Q: How does an antibody grip a site where strand backbone and tyrosine rings lie among charged side chains, with water competing for every polar group? The target is a bacterial DUF2442 domain-containing protein.

Target: MDVLHVSVLPDFILRLDYANGEQRQFDMKPLLQMSPWNRIAAPERFEKAYIDYGTVVWPGNIDIAPETLYADSIPLPRPSGQRVSA

Starting Fv: VH: QVQLQQSGPRLVRPSQTLSLTCAISGDSDEDDPIIVSWIRQSPSRGLEWLGRTSLHSRKKDDYAVSVKSRITVNPDTSRNQFTLQLNSVTPEDTALYYCARIAVIPGTRSRYFEYWGQGTLVTVSS VL: QSALTQPASVSGSPGQSITISCTGTSSDEDFEAYASWYQQHPDKAPKVLLYEASKRPSGVSSRFSGSKSGNTASLTISGLQAEDQADYHCSSQGDNHKWVFGGGTKLTVL

Predicted structure:
């Protein structure tokens, strides 16, 4: 599942906009004490997150598996005035 | 200040290999991505992106379809240099060649070419 | 033969505003969101003016603004100055992360 846009929220939270229209939040804190993500544990480095090859990437060749990003994120509700046909 | 300096021969014979080098220098963060493209310009075709490669990135090299069978961009991490090789050139490859470094934009997959070399006019002629 | 169509030339007088269009193929949503614009003076490399259709990098004058509608991106230069006389190129990342440039527009300031 490809991510199109990421927003960095306070406290190392990622807001994710997916190509299928889903919006999700991902908490990076559990990963920040592990290599290689410990290298982006400062806010000024964490905020440099960008999108490449369908996932979240940070400067320094640091990324996160798209499967992990999707599976461990929390979905945000869709606007109540709009429903997607199945 | 980041600077891209180009070097290489300005005259190449048809059927030979065009080889150009782009050296990156200046004050940059150690963690900043270094993603470089080669772009050429001619009166008949305007600006034409040829391909990209990177230092310190997992992203694969990518090339324009029109040159994909003939082109290689080689990084040299130890010298912060990128080399363009274009095989089997013809007079149609005569152009002003630029290297350019992509800026990565936080939050998105958007890109733009922030830093450019001075350009190298390459003539392919007998 | 460019997938991005720009007018070949445009002109304006000092102090006026001018707009340069860049039209992609129909239904190319990536172009609309990720269009960029470059200014090129004679014998110089291009310099970025806008990315993501309308955002300015640091150091670019607010006289340069951008918009998008459908498959068309537009560059507007307000308060036209003599040094704005240059070539202007639009570009897109395109599908498959490949770059495409428009044919370029020559701006003449009269």
């Amino acid at each position: 599942m490809d991510v199109l846009h990421v927003s960095v929220l306070p406290d190392f939270i990622l807001r994710l906009d997916y190509a299928n229209g889903e919006q999700r939040q991902f908490d990076m804190k559990p990963l920040l004490q592990m290599s290689p993500w410990n290298r982006i544990a400062a806010p000024e480095r964490f905020e440099k997150a960008y999108i490449d090859y369908g996932t979240v990437v940070w400067p320094g060749n640091i990324d996160i598996a798209p499967e992990t990003l999707y599976a461990d994120s929390i979905p945000l509700p869709r606007p109540s005035g709009q429903r997607v046909s199945a | 200040q980041v600077q891209l300096q180009q070097s290489g021969p300005r005259l190449v014979r048809p059927s030979q290999t065009l080889s150009l080098t782009c050296a990156i220098s200046g004050d940059s963060d150690e963690d900043d991505p270094i993603i470089v493209s080669w772009i050429r310009q001619s009166p008949s075709r305007g600006l034409e992106w040829l391909g990209r490669t990177s230092l310190h990135s997992r992203k694969k090299d990518d090339y324009a379809v029109s040159v994909k069978s003939r082109i290689t961009v080689n990084p040299d991490t130890s010298r912060n240099q990128f080399t363009l090789q274009l095989n089997s050139v013809t007079p149609e490859d005569t152009a002003l060649y630029y290297c350019a470094r992509i800026a990565v934009i936080p939050g998105t997959r958007s890109r733009y070419f922030e830093y450019w070399g001075q350009g190298t006019l390459v003539t392919v002629s007998s | 033969q460019s997938a991005l169509t720009q007018p070949a030339s445009v002109s304006g007088s000092p102090g006026q505003s001018i707009t340069i269009s860049c039209t992609g193929t129909s239904s190319d949503e990536d172009f609309e969101a990720y269009a960029s614009w470059y200014q090129q003076h004679p014998d110089k490399a291009p310099k970025v003016l806008l990315y993501e259709a309308s955002k300015r990098p640091s150091g670019v004058s607010s006289r340069f603004s951008g918009s998008k509608s459908g498959n068309t991106a537009s560059l507007t230069i307000s308060g036209l100055q003599a040094e704005d006389q240059a070539d202007y190129h639009c570009s897109s990342q395109g599908d498959n992360h490949k770059w495409v440039f428009g044919g370029g527009t020559k701006l003449t300031v009269l």

A: It must replace that water with well-placed partners. All structures and outcomes here are computed predictions, not measurements. Binder residues are marked VH or VL and numbered sequentially along each chain.

Q: The first design changes VH Ser57 to Asn and VH Glu114 to Gln. The serine, in CDR-H2, grazes target Asn61; the glutamate has no steady contact. Beneficial, detrimental or neutral?

A: Predicted beneficial, so it becomes the incumbent. VH Asn57 packs against and hydrogen-bonds to target Asn61, and VH Lys60 meets target Tyr53, although salt bridges to target Asp52 and Asp63 are lost. The amide's longer reach may help, but neither change is isolated.

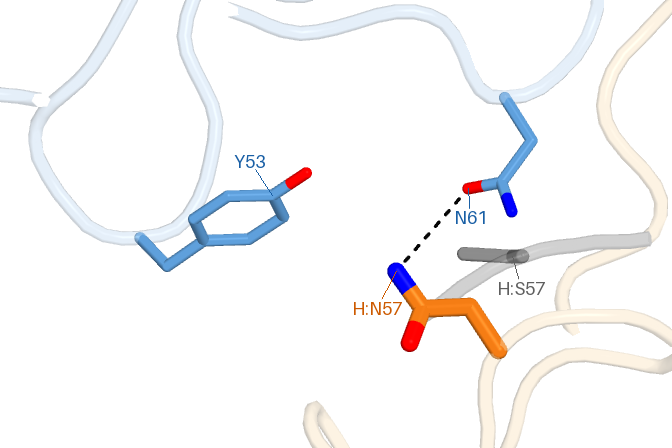
VH Ser57 to Asn near target Tyr53 and Asn61, with the old side chain gray, the new orange and the target blue. These views use one predicted model apiece and draw its polar contacts as dashes; the discussion ignores those that don't recur across predictions.

Q: Next, VH Arg109 to Tyr and VL Tyr34 to Asn. The arginine, in CDR-H3, rests on target Ile51; the CDR-L1 tyrosine brushes target Leu4. Gain, loss or neutral?

A: A large predicted loss, with no reliable pose. A rigid ring may fit poorly where the flexible arginine lies.

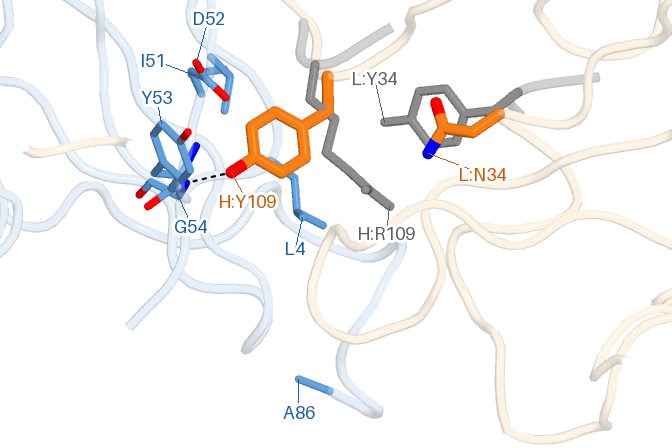
VH Arg109 to Tyr and VL Tyr34 to Asn near target Leu4 and Ile51.

Q: Take VH Arg52 to His, Lys60 to Tyr and Thr108 to Arg, with VL Tyr34 to Met. On the target, the originals respectively pair with Asp52, contact Tyr53, engage His5 and the Ile51 backbone, and brush Leu4. Does binding improve?

A: No, predicted binding is far worse. No dependable pose emerges, though removing the arginine's salt bridge plausibly contributes.

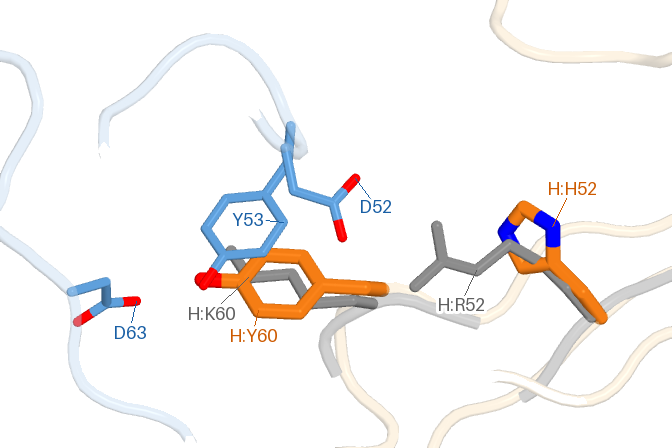
VH Lys60 to Tyr and Arg52 to His, overlaid near target Asp52 and Tyr53.

Q: Consider VH Pro33 to Asp, Asn57 to Gly and Arg109 to Lys, with VL Tyr34 to Pro. The originals respectively skim target Tyr50 and Pro59, hydrogen-bond to Asn61, rest on Ile51 and brush Leu4. This design and the incumbent bind about equally: true or false?

A: False; it is predicted to bind far worse. Its placement is uncertain, but moving prolines and adding glycine could reshape several loops.

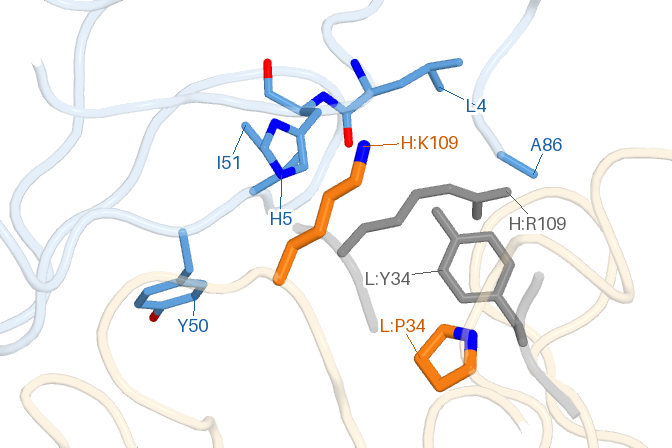
VH Arg109 to Lys and VL Tyr34 to Pro, overlaid near target Leu4 and Ile51.

Q: Now VH Arg52 to Gly, Lys60 to Gly and Arg111 to Tyr, with VL Tyr34 to Asn. Both arginines pair with target Asp52, the latter also bonding to the Ile51 backbone; the lysine meets target Tyr53 and the tyrosine brushes target Leu4. If built, would this beat the incumbent?

A: Probably not; it is expected to fall short. VH Tyr111 keeps the backbone bond, while the other new residues make no steady contact. Losing both salt bridges may outweigh fresh packing elsewhere.

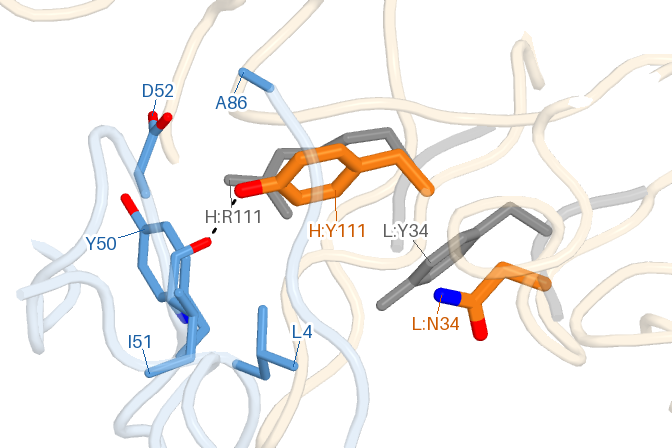
VH Arg111 to Tyr and VL Tyr34 to Asn near target Leu4, Ile51 and Asp52.

Q: What about VH Pro106 to Gly and Gly107 to Tyr? The proline skims target Glu47, Ala49 and Tyr50; the glycine's backbone hydrogen-bonds to target His5, Val6 and Ala49. Does the interaction weaken?

A: Yes, sharply in the prediction, leaving no trustworthy pose. Such close backbone pairing probably leaves little room for a ring.

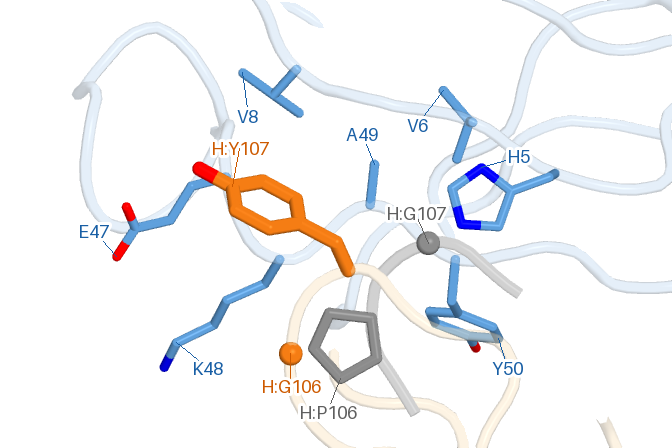
VH Gly107 to Tyr and Pro106 to Gly, overlaid near target His5, Val6 and Ala49.

Q: Choose a label for VH Val104 to Ile with VL Asp30 to Arg: beneficial, detrimental or neutral. The valine lies against target Tyr50; the aspartate has no steady partner.

A: Strongly detrimental, as modelled, without a settled pose. Either crowding from the extra carbon or the charge reversal could be responsible.

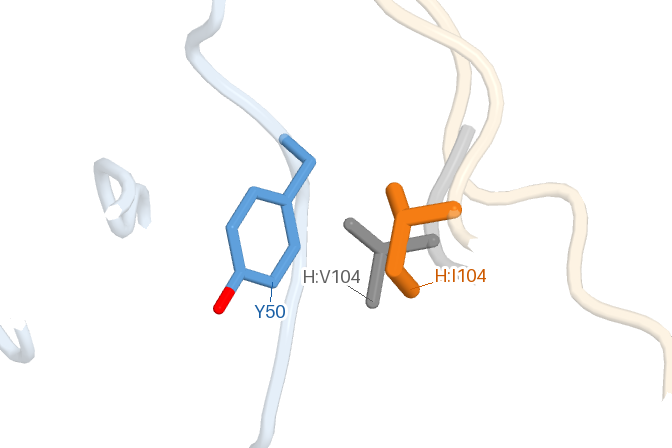
VH Val104 to Ile, overlaid near target Tyr50.

Q: Is VH Lys60 to Trp with VH Ile105 to Leu a gain, a loss or neutral? The lysine contacts target Tyr53, and the isoleucine grazes target Tyr50.

A: A large computed loss. The pose is unresolved, so poor accommodation of the bulky indole is only a guess.

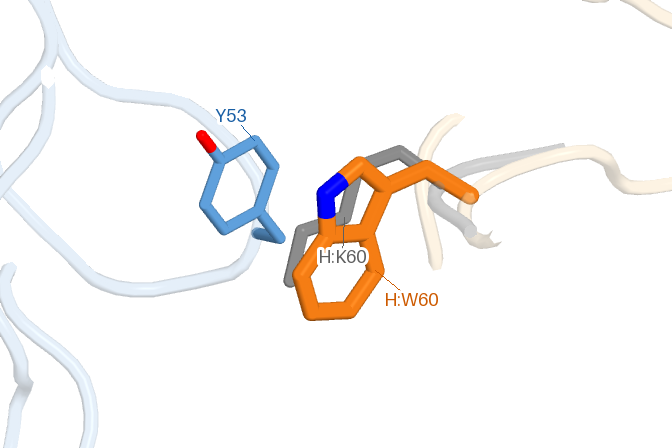
VH Lys60 to Trp, overlaid near target Tyr53.

Q: Take VH Ser54 to Lys, Lys60 to Arg and Thr108 to Ser, with VL His97 to Asn. The serine lacks steady contacts, the lysine and, faintly, the histidine touch target Tyr53, and the threonine engages target His5 and Ile51. Does binding improve?

A: Yes, by prediction, and this becomes the incumbent. VH Ser108 keeps the backbone bond to target Ile51, while VH Arg60 lies against target Tyr53, which VH Lys54 and VL Asn97 graze. Elsewhere, VH Arg52 hydrogen-bonds to that tyrosine, VH Asp31 pairs with target Lys48, and VH Pro33 meets target Tyr50. The changes together may seat the loops better.

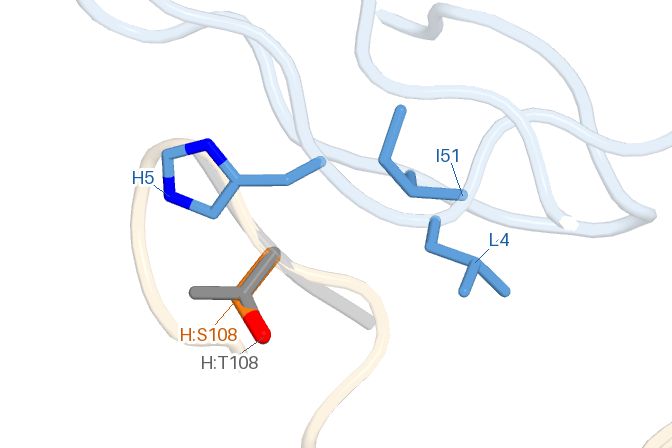
VH Thr108 to Ser near target Leu4, His5 and Ile51.

Q: Next, VH Arg111 to Gln and VL Tyr34 to Phe. The arginine bonds to target Asp52 and the Ile51 backbone; the tyrosine brushes target Leu4. Binding stays about equal: true or false?

A: False; predicted binding is better, making this the incumbent. VH Gln111 only grazes those partners, and VL Phe34 has no steady contact. The contacts do not explain the gain.

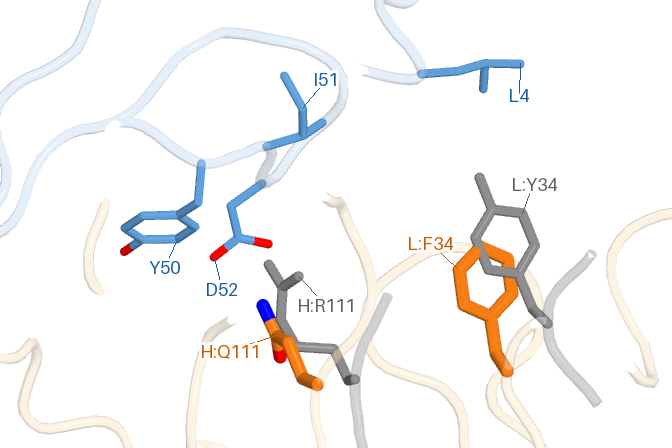
VH Arg111 to Gln and VL Tyr34 to Phe near target Leu4, Ile51 and Asp52.

Q: Consider VH Arg52 to Leu, Arg58 to Gln, Arg60 to Lys and Ser108 to Arg. The arginines surround target Tyr53 and pair with target Asp52, Asp63 and Asp2, respectively; the serine bonds to target Ile51. Would this design, once built, win?

A: Probably not; it is expected to fall far short. The pose shifts and those salt bridges vanish, though VH Lys60 still meets target Tyr53 and VH Arg108 engages target His5 and Ile51. Lost charge pairing is a likely cause.

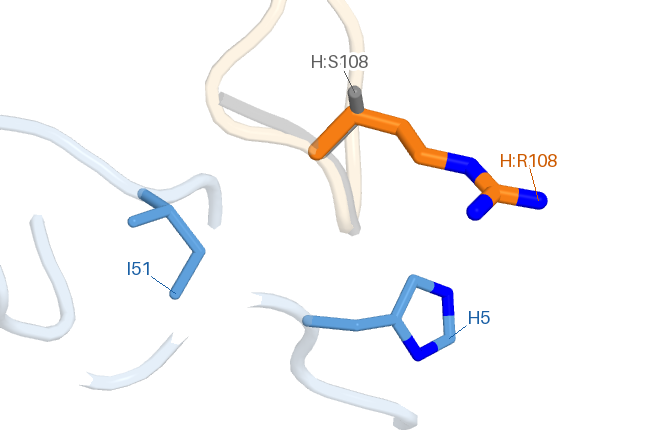
VH Ser108 to Arg near target His5 and Ile51.

Q: Do VH Pro33 to Gly and Gly107 to Leu weaken the interaction? The proline rests on target Tyr50; the glycine bonds to target His5, Val6 and Ala49.

A: Yes, greatly, as computed. The binder adopts another pose, with VH Leu107 against target Arg45 and VH Gly33 without a partner. Again, added bulk may prevent backbone pairing.

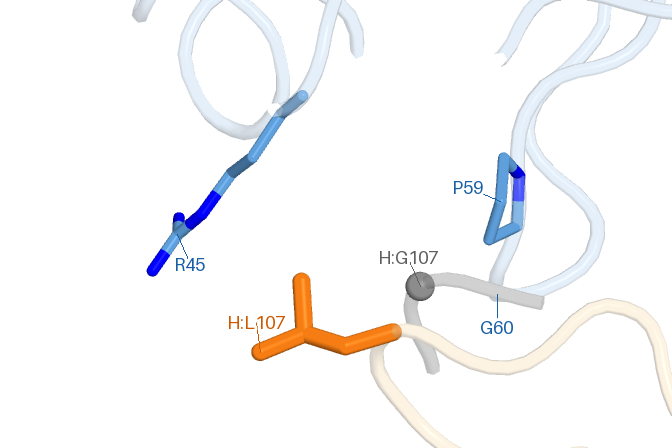
VH Gly107 to Leu near target Arg45, with the old binder overlaid on the new pose.

Q: Now VH His56 to Asn and Val104 to Asp. The histidine lies against target Tyr53 and Asn61, the valine against target Tyr50. Beneficial, detrimental or neutral?

A: Predicted to be strongly detrimental, with no credible pose. Burying a carboxylate against an aromatic ring could be costly.

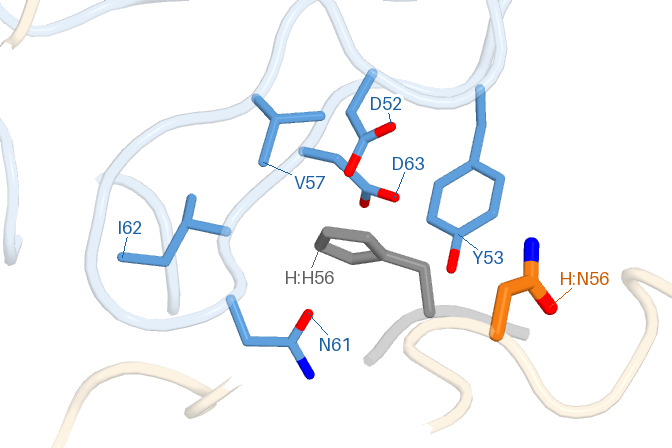
VH His56 to Asn, overlaid near target Tyr53 and Asn61.

Q: Label VH Asp31 to Asn with VH Leu55 to Thr: gain, loss or neutral? The CDR-H1 aspartate pairs with target Arg45 and Lys48; the leucine skims target Tyr53 and Asn61.

A: Neutral in the prediction, so the incumbent stays. VH Asn31 hydrogen-bonds to target Arg45 and touches Lys48, while VH Thr55 hydrogen-bonds to target Asp52. These bonds may offset the lost salt bridges.

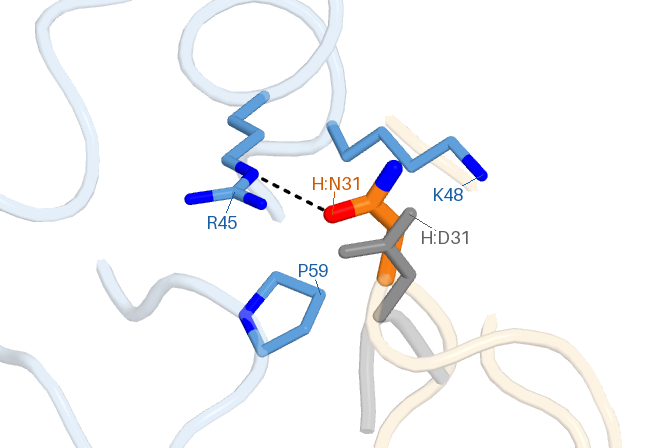
VH Asp31 to Asn near target Arg45 and Lys48.

Q: Take VH Asp32 to Val, Gly107 to Trp, Ser108 to Asn and Arg109 to Tyr. The aspartate has no steady contact; the others hold target His5, Val6, Ala49 and Ile51. Does binding improve?

A: No, modelled binding is far worse, and placement is unreliable. Tryptophan at the glycine position plausibly obstructs the loop's close approach.

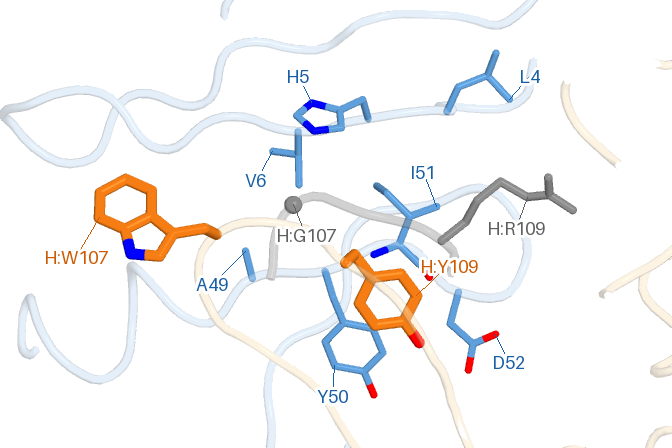
VH Gly107 to Trp and Arg109 to Tyr, overlaid near target Val6 and Ile51.

Q: Consider VH Leu55 to Phe and His56 to Asp. Both originals touch target Tyr53 and Asn61, the leucine only lightly. This design matches the incumbent: true or false?

A: True, predicted binding is about equal, and the incumbent stays. VH Phe55 has no steady contact and VH Asp56 just grazes target Gly60 and Asn61, suggesting that the histidine's packing is dispensable.

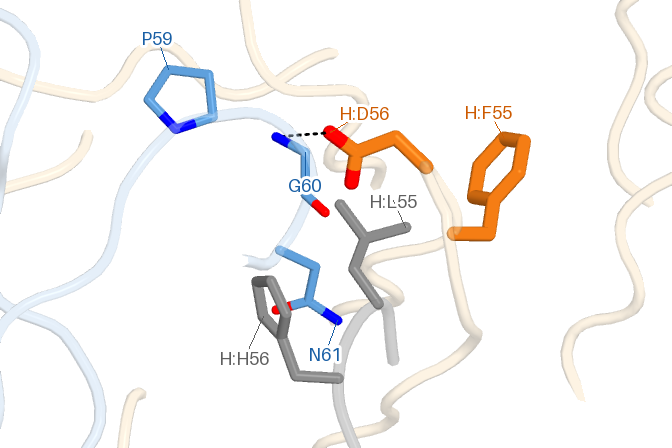
VH His56 to Asp and Leu55 to Phe near target Gly60 and Asn61, with the old binder overlaid on the new pose.

Q: Which design is best overall?

A: The one carrying VH Lys54, Asn57, Arg60, Ser108, Gln111 and Gln114, with VL Phe34 and Asn97. It is predicted to bind far better than the start, through a confidently modelled interface.

Final Fv: VH: QVQLQQSGPRLVRPSQTLSLTCAISGDSDEDDPIIVSWIRQSPSRGLEWLGRTKLHNRKRDDYAVSVKSRITVNPDTSRNQFTLQLNSVTPEDTALYYCARIAVIPGSRSQYFQYWGQGTLVTVSS VL: QSALTQPASVSGSPGQSITISCTGTSSDEDFEAFASWYQQHPDKAPKVLLYEASKRPSGVSSRFSGSKSGNTASLTISGLQAEDQADYHCSSQGDNNKWVFGGGTKLTVL

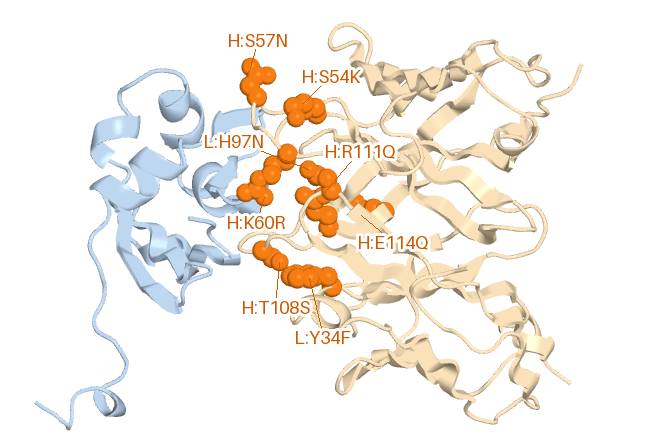
The final complex, with the target pale blue, the binder pale orange and changed side chains as orange spheres.

Q: What does this target want from a binder?

A: The predictions favor a CDR-H3 that pairs backbone to backbone with target Val6, Ala49 and Ile51, using glycine at VH 107 and a small residue at VH 108. Alongside, VH Val104 and Pro33 offer compact nonpolar surfaces to target Tyr50, and VH Arg109 lies on target Ile51. Arginines at VH 52, 58 and 60 surround target Tyr53 and pair with nearby aspartates, while an acid or amide at VH 31 meets target Arg45 and Lys48.

VH 55 and 56 appear tolerant, and VH 111 need not be charged. Because the changes come in groups, individual roles remain inferences, but the predictions argue against bulk at VH 107, charge at VH 104, a ring at VH 109 and stripping away the CDR-H2 arginines.